Substitutions in a minibinder against a Bacteroidales antibiotic biosynthesis monooxygenase

The target is an antibiotic biosynthesis monooxygenase from Bacteroidales.

Target sequence: MTKTIVIAKIEIIKGKEAEYLSLVAPLKEMTKTEAGNLTYKLYKEVDNTSEYIAYEEYVNQEAFKQHCSTKLFASFVEQVKPLLAKEMDIQIF

Starting minibinder: GLEEKAEKVAELLKKQGVDFVAVLNVNEDEDEDEDDDEGQYYVVWLMLGNRLKTATFSKKKFSELTAKLMRMSEEEIEEFAEEFLKEFLKQ

Co-folded model of the target and the binder:
Amino acid sequence: MTKTIVIAKIEIIKGKEAEYLSLVAPLKEMTKTEAGNLTYKLYKEVDNTSEYIAYEEYVNQEAFKQHCSTKLFASFVEQVKPLLAKEMDIQIF
Amino acid sequence: GLEEKAEKVAELLKKQGVDFVAVLNVNEDEDEDEDDDEGQYYVVWLMLGNRLKTATFSKKKFSELTAKLMRMSEEEIEEFAEEFLKEFLKQ
Repeated sequence: MTKTIVIAKIEIIKGKEAEYLSLVAPLKEMTKTEAGNLTYKLYKEVDNTSEYIAYEEYVNQEAFKQHCSTKLFASFVEQVKPLLAKEMDIQIF
Repeated sequence: GLEEKAEKVAELLKKQGVDFVAVLNVNEDEDEDEDDDEGQYYVVWLMLGNRLKTATFSKKKFSELTAKLMRMSEEEIEEFAEEFLKEFLKQ
């Protein structure tokens, strides 16, 4: 059984980082209740303070699709848009 | 009906390597009687290869697309699926 790995690259408008972290916190908390989520970790780039990577693991791709089908995820994606310096790059492996 | 036509469009897109993830109706105003397009929209998520892509449609635009689909012949549905993909990926 092969896990699904998700890597999201996020670049935040300078000065909006705290607002972004406030939006992502409830999303990360939700994954703790999702049976199909194995890991959700957020990393900051050492030399570029506005760059983040969200590293996610799910038991399978269907579990990730269920995460994306939540209202919380939909709200996050829409609310984060004005904070982004560029479109999020979300890759699934 | 509309459900049957939507399923056909989804199947045609899947043959081209596109898989629908979700279509969500998002309301900023819970009152359905309002005609304010700014208060209601649809978010579509799909997989293109290994990337997740999203697009947002106003209530008006989404209604126009569904009404158009209801009027289409089977041949027109095939054309619609191809054009829908092109427009969706422009965002």

Every structure and outcome here is a computed prediction, not a laboratory measurement.

1. If we introduce L24V+L46A, should we expect a better binder? Yes, a large improvement is predicted. On the binder's first strand, Leu24 rests against target Ser69, while the shorter Val24 also meets Lys71 and Ala74. Binder Val21 and Ala22 gain contact with target Cys68, suggesting that the strand settles closer. Binder position 46 has no consistent target contact before or after, though this trial cannot separate the two substitutions. The variant becomes the parent sequence, the base for further changes.

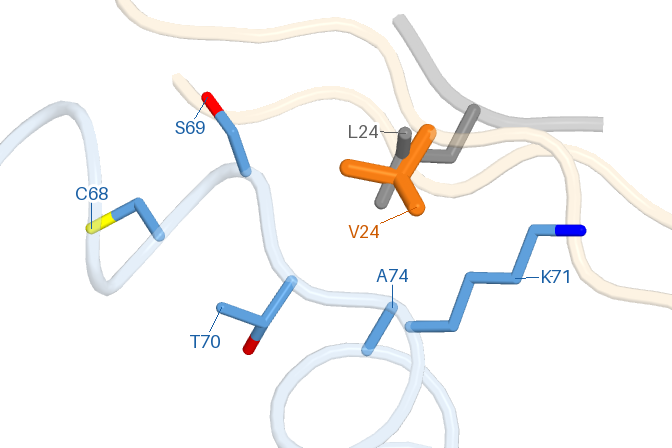
L24V beside target Cys68, Ser69, Lys71 and Ala74, with the old side chain gray, the new one orange and target residues blue. Here and below, any dashes link polar atoms that lie close in one sampled model; the text counts only contacts that most of the models share.

2. How does N25F+W45S change binding? It is predicted to boost it. Trp45, on the binder's second strand, lies against target Cys68, Phe73 and Val77 and hydrogen-bonds to the Cys68 backbone; serine gives up nearly all of this. Binder position 25 only grazes target Lys71 either way. However, binder Val26 now meets target Ser75, and binder Glu28 hydrogen-bonds to Ser75 and Gln79, perhaps because less bulk allows a different fit. Both substitutions join the parent sequence.

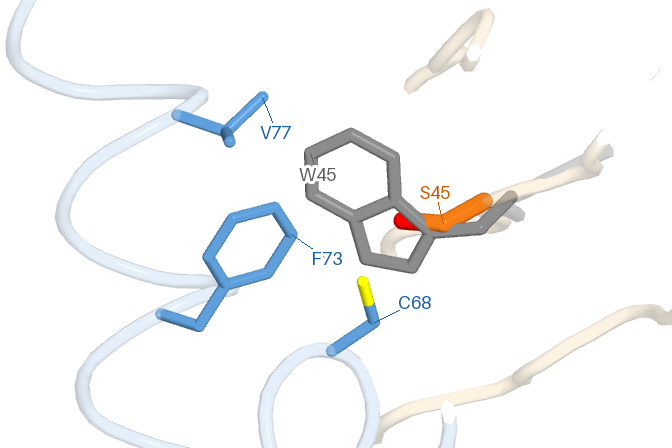
W45S with target Cys68, Phe73 and Val77.

3. Is D19E+A22V likely to harm binding? No, it is likely neutral. On the binder's first strand, either acid at position 19 merely brushes target Gln61. Valine at 22 keeps alanine's contact with target Cys68 and exchanges Ser69 for Lys65, apparently an even trade. The parent sequence stays.

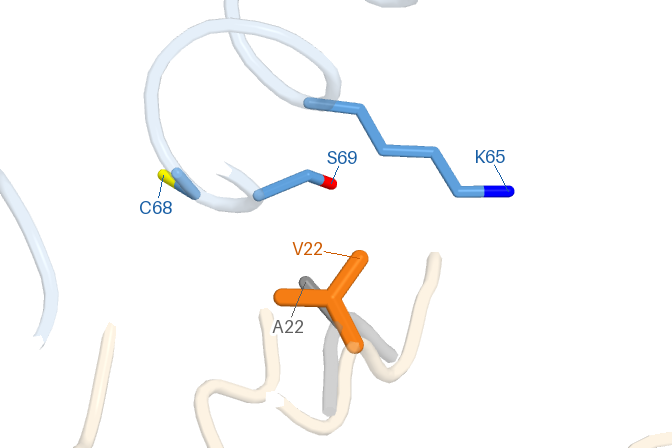
A22V with target Lys65, Cys68 and Ser69.

4. Should we expect F20D+A22L to improve the binder? No, expect no meaningful change. First-strand Phe20 covers target Gln61, Phe64, Lys65 and Cys68. Aspartate keeps only Lys65 but forms a salt bridge with it, which may offset the lost packing. Binder Leu22, like valine, touches target Lys65 and Cys68 and leaves Ser69. Neither substitution is kept.

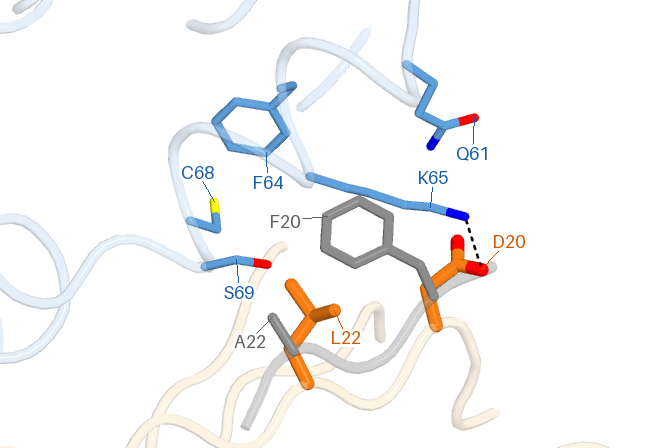
F20D+A22L with target Gln61, Phe64, Lys65, Cys68 and Ser69.

5. What does A22W+M47N do to binding? It is predicted to erode it severely. Binder Ala22 fits against target Cys68 and Ser69, whereas tryptophan only skims Lys65. On the second strand, Asn47 scarcely reaches target Gln61 and Ile92, which methionine lies against. Too much bulk at 22, too little nonpolar reach at 47, or both could be responsible. The pair is dropped.

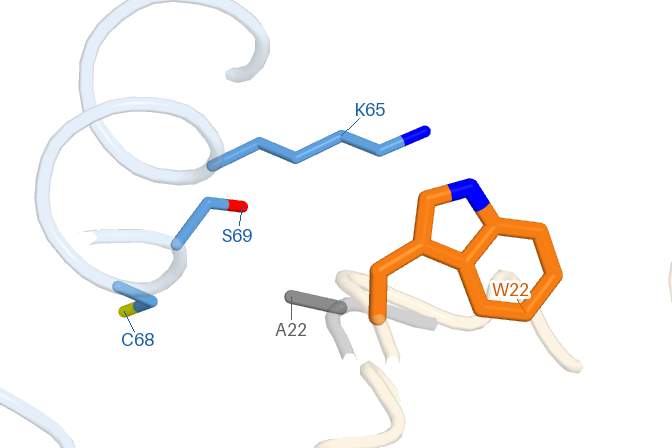
A22W with target Lys65, Cys68 and Ser69.

6. Is V24T+L52F likely to hurt binding? No, the predicted effect is neutral. Binder Thr24 keeps valine's contacts with target Lys71 and Ala74, and replaces packing against Ser69 with a hydrogen bond to its backbone. On the third strand, Phe52 retains leucine's backbone hydrogen bond to target Ile90 and its contacts with Phe64, Cys68, Phe73 and Ile90, adding Ile92. This hydrophobic patch seems to accept either nonpolar side chain. The parent sequence is unchanged.

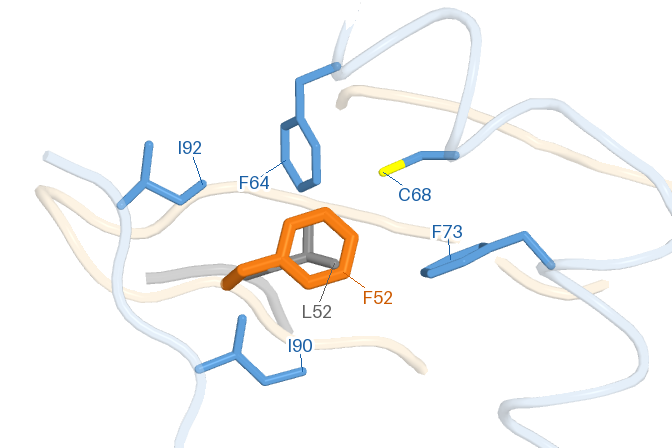
L52F with target Phe64, Cys68, Phe73, Ile90 and Ile92.

7. Would V43Y+R51D give a better binder? No, expect a steep decline. In the parent sequence, second-strand Val43 touches target Ala74, while third-strand Arg51 forms a salt bridge with target Asp89 and a hydrogen bond with Gln91. The variant cannot be placed reliably on the target, so its contacts are unknown. Repulsion between binder Asp51 and target Asp89 is plausible, but the tyrosine may contribute too. Both are discarded.

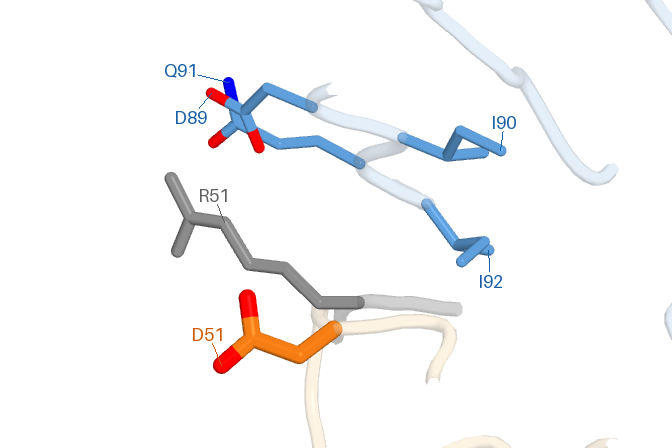
R51D, laid onto the earlier design's pose, with target Asp89, Ile90, Gln91 and Ile92.

8. How does V24H affect binding? It is predicted to weaken it. Histidine keeps contact with target Lys71 and Ala74 and hydrogen-bonds to the Lys71 backbone, but loses valine's contact with Ser69. Binder Ala22 also comes off target Cys68. The larger ring may hold the strand away, at a cost the new bond does not repay. Valine stays.

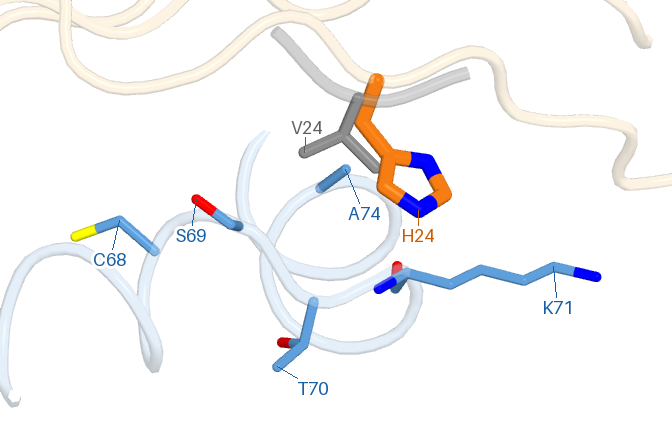
V24H with target Cys68, Ser69, Lys71 and Ala74.

9. Is K53D likely to damage binding? No, it is probably neutral. Third-strand Lys53 forms a salt bridge with target Glu87, while aspartate finds no lasting partner. Binder Arg51 also loses its contacts with target Gln91. That even a charge reversal is tolerated suggests the bridge to Glu87 contributes little. The parent sequence keeps lysine.

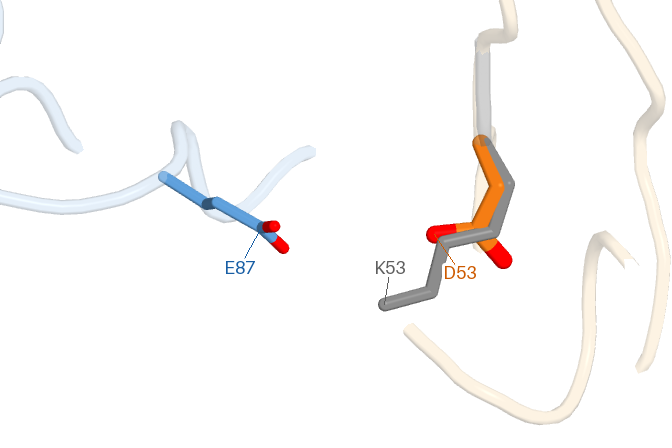
K53D with target Glu87.

10. If we introduce L52E, should the binder improve? No, a large decline is expected. Binder Leu52 sits among target Phe64, Cys68, Phe73 and Ile90, and with glutamate no trustworthy arrangement of the complex emerges. The likely reason is the cost of taking a charge out of water and burying it among nonpolar side chains. Leucine is retained.

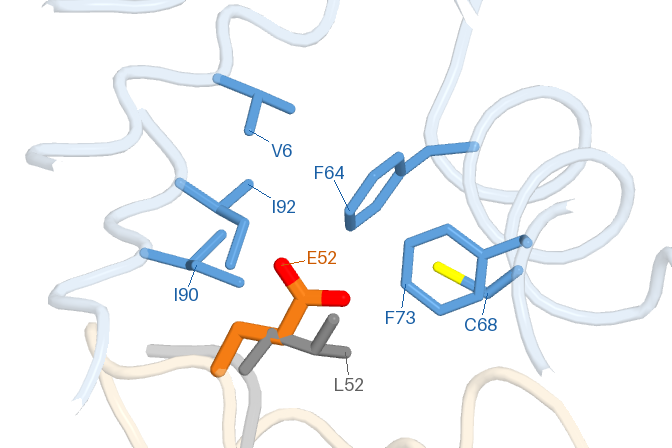
L52E, laid onto the earlier design's pose, with target Val6, Phe64, Cys68, Phe73, Ile90 and Ile92.

11. What does K53Y do to binding? It is predicted to leave it about as is. The salt bridge to target Glu87 disappears, and tyrosine makes no persistent contact in its place. Binder Ala22 and Val26 lose some packing, and binder Asn50 takes over from Arg51 in hydrogen-bonding to target Gln91. Position 53 again looks permissive, and the parent sequence stands.

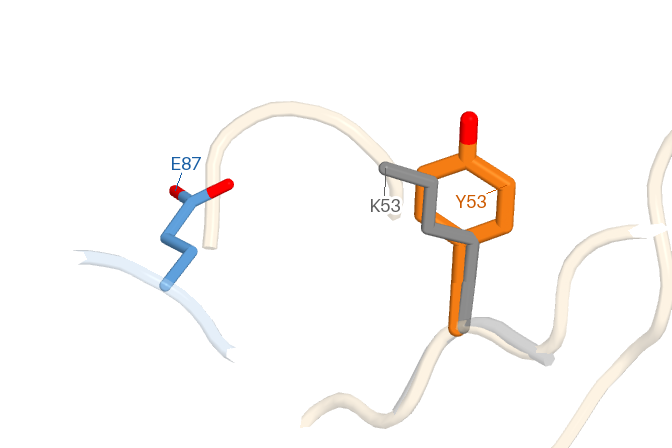
K53Y with target Glu87.

12. Is V43W likely to be harmful to binding? No, little change is predicted. Binder Val43 touches only target Ala74, whereas tryptophan spreads over Phe73, Ala74, Val77 and Glu78 and hydrogen-bonds to Glu78. Meanwhile, binder Val26 loses target Ala74 and Ser75, and binder Leu52 loses Phe64. The ring's gains may be cancelled by these losses, and it is not carried forward.

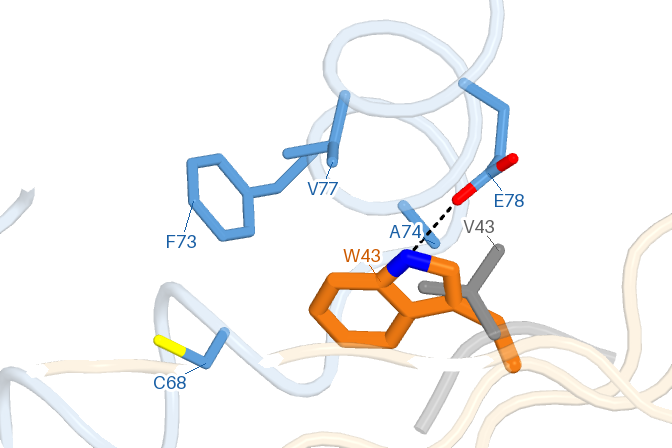
V43W with target Phe73, Ala74, Val77 and Glu78.

13. Can we expect an improvement from R51N+L52Y? No, expect a sharp decline. Binder Asn51 lacks arginine's salt bridge to target Asp89 and hydrogen bond to Gln91, making only glancing contact with that strand. Binder Tyr52 keeps leucine's contacts and adds target Ile92, as phenylalanine does, but brings a hydroxyl to a hydrophobic patch. Either change could be costly, and neither is kept.

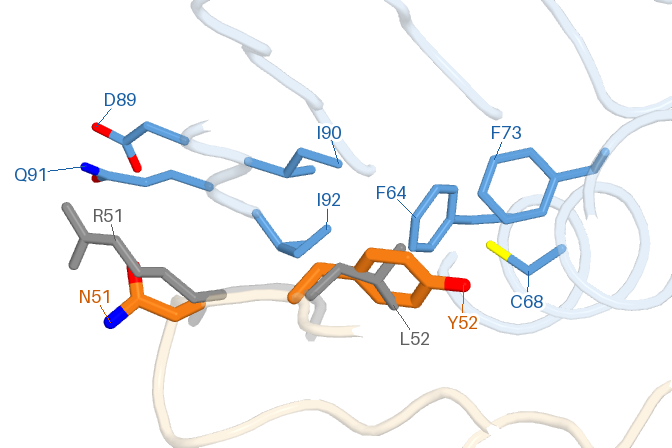
R51N+L52Y with target Phe64, Cys68, Phe73, Asp89, Ile90, Gln91 and Ile92.

14. How does V26Y+L52A change binding? It is expected to erode it. Binder Ala52 keeps the backbone bond to target Ile90 and touches Ile92, but cannot reach Phe64, Cys68 or Phe73, probably leaving the patch underfilled. First-strand Tyr26 trades valine's contact with target Ala74 for a hydrogen bond to Gln79, while binder Glu28 loses its bonds to Ser75 and Gln79. Either site could explain the decline, and the parent sequence stays.

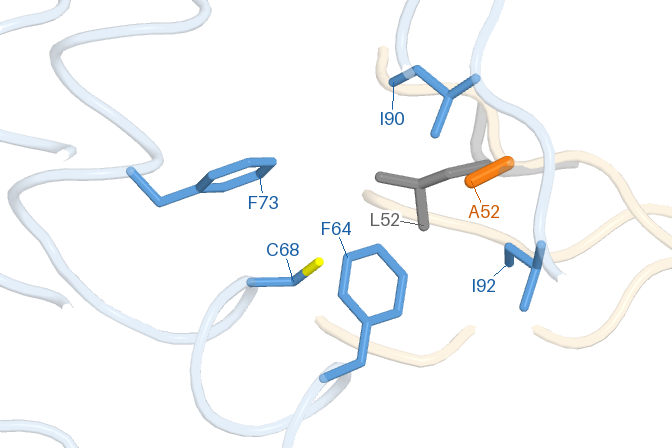
L52A with target Phe64, Cys68, Phe73, Ile90 and Ile92.

15. Is D19K+V24L likely to harm binding? Yes, it is likely harmful. Binder position 19 hardly meets target Gln61 with either charge. Binder Leu24 keeps target Ser69 and Ala74 but exchanges Lys71 for Thr70, and binder Ala22 loses Cys68. The resemblance to V24H suggests that 24 has little room, although an effect of the lysine cannot be excluded. The pair is set aside.

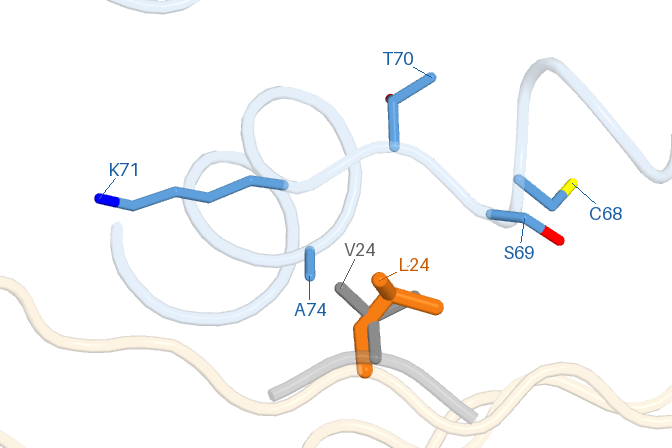
V24L with target Cys68, Ser69, Thr70, Lys71 and Ala74.

16. If we introduce V43I, should we expect a better binder? Yes, an improvement is expected. Isoleucine keeps valine's contact with target Ala74 and reaches Val77, one helical turn along. Binder Thr54 picks up target Phe73 as binder Leu52 releases it. One extra carbon seems to extend the nonpolar packing without dislodging binder Val26 as tryptophan does. V43I enters the parent sequence.

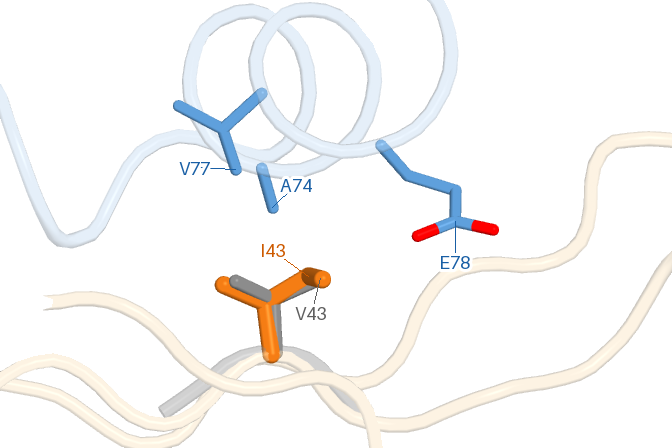
V43I with target Ala74, Val77 and Glu78.

17. What effect does E7K+F57Y have on binding? It is predicted to leave it much the same. Binder position 7, in the first helix, and position 57, on the third strand, make no sustained target contact before or after. Elsewhere, binder Phe20 gains packing around target Lys65, while binder Asp19, Val21 and Thr54 lose contacts, with no apparent net effect. Neither substitution is adopted.

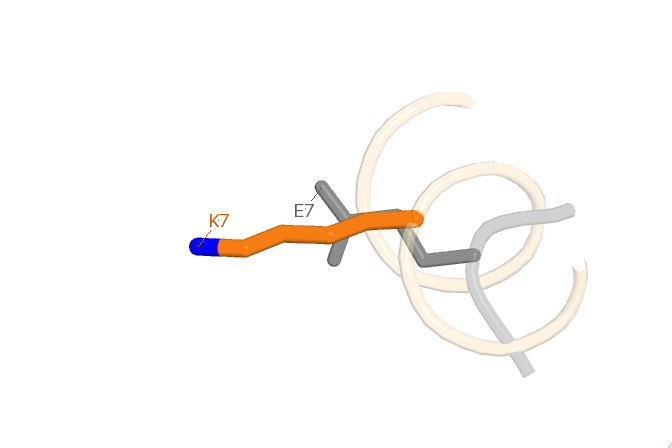
E7K, with no target residue close enough to be drawn.

18. Is E28S+Q91D likely to hurt binding? Yes, it is likely very harmful. The binder's loop residue Glu28 hydrogen-bonds to target Ser75 and Gln79, and the shorter serine holds neither. Binder Val26 also loses Ser75, and binder Asp19 its salt bridge to target Lys65. The binder's own Gln91 only grazes target Lys81, and as aspartate it brushes the like-charged Glu87. The lost loop bonds are a plausible cause, but the trial does not isolate them. Both substitutions are dropped.

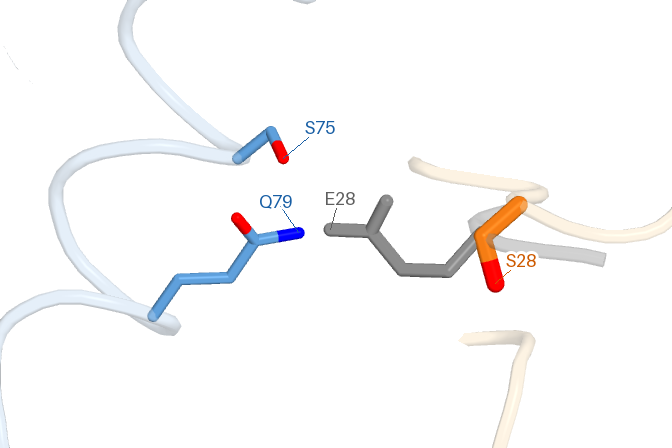
E28S with target Ser75 and Gln79.

19. Should V24T+T54S improve the binder? No, expect a large decline. In the parent sequence, Val24 meets target Ser69, Lys71 and Ala74, and third-strand Thr54 lies against target Phe73 and Val77. The variant's placement is too uncertain to read contacts from. Since V24T is tolerated in trial 6, suspicion falls on the methyl group lost at 54, though that trial has a different parent sequence and partner substitution. The pair is not kept.

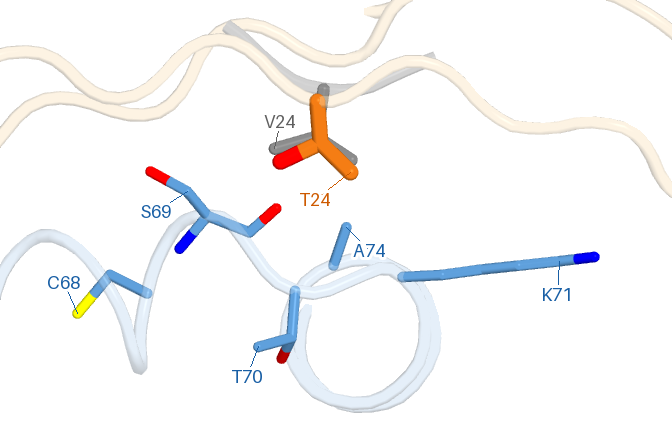
V24T with target Cys68, Ser69, Lys71 and Ala74.

The best design overall comes from trial 16 and carries L24V+N25F+V43I+W45S+L46A. It is predicted to be far better than the start, with a confidently modelled interface.

Final sequence: GLEEKAEKVAELLKKQGVDFVAVVFVNEDEDEDEDDDEGQYYIVSAMLGNRLKTATFSKKKFSELTAKLMRMSEEEIEEFAEEFLKEFLKQ

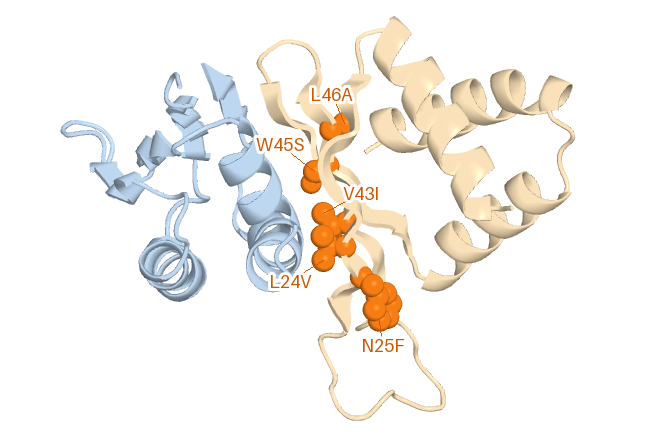
The whole final complex, with the target pale blue, the binder pale orange and the side chains that differ from the start as orange spheres.

For this target, the predictions favor a binder that pairs with a target strand and covers the hydrophobic patch beside it. Binder Asn50 and Leu52 make backbone hydrogen bonds to target Ile92 and Ile90, respectively. Position 52 calls for a sizeable nonpolar side chain, leucine or apparently phenylalanine, against target Phe64 and Cys68. Glutamate there is strongly disfavored, and the pairs containing alanine or tyrosine also decline.

Along the target's helices, the predictions favor compact binder side chains: valine at 24 against target Ser69, Lys71 and Ala74, and isoleucine at 43 against Ala74 and Val77. Extra bulk need not help, since histidine at 24 does worse, tryptophan at 43 brings no net gain, and the best design does without tryptophan at 45.

Binder Arg51, facing target Asp89 and Gln91, and binder Glu28, facing Ser75 and Gln79, appear to be the long polar side chains worth preserving. It also looks prudent to keep binder Val26, Met47 and Thr54 for packing and to avoid tryptophan at 22, though all of this rests on paired substitutions. The salt bridge from binder Lys53, by contrast, can be given up at little predicted cost.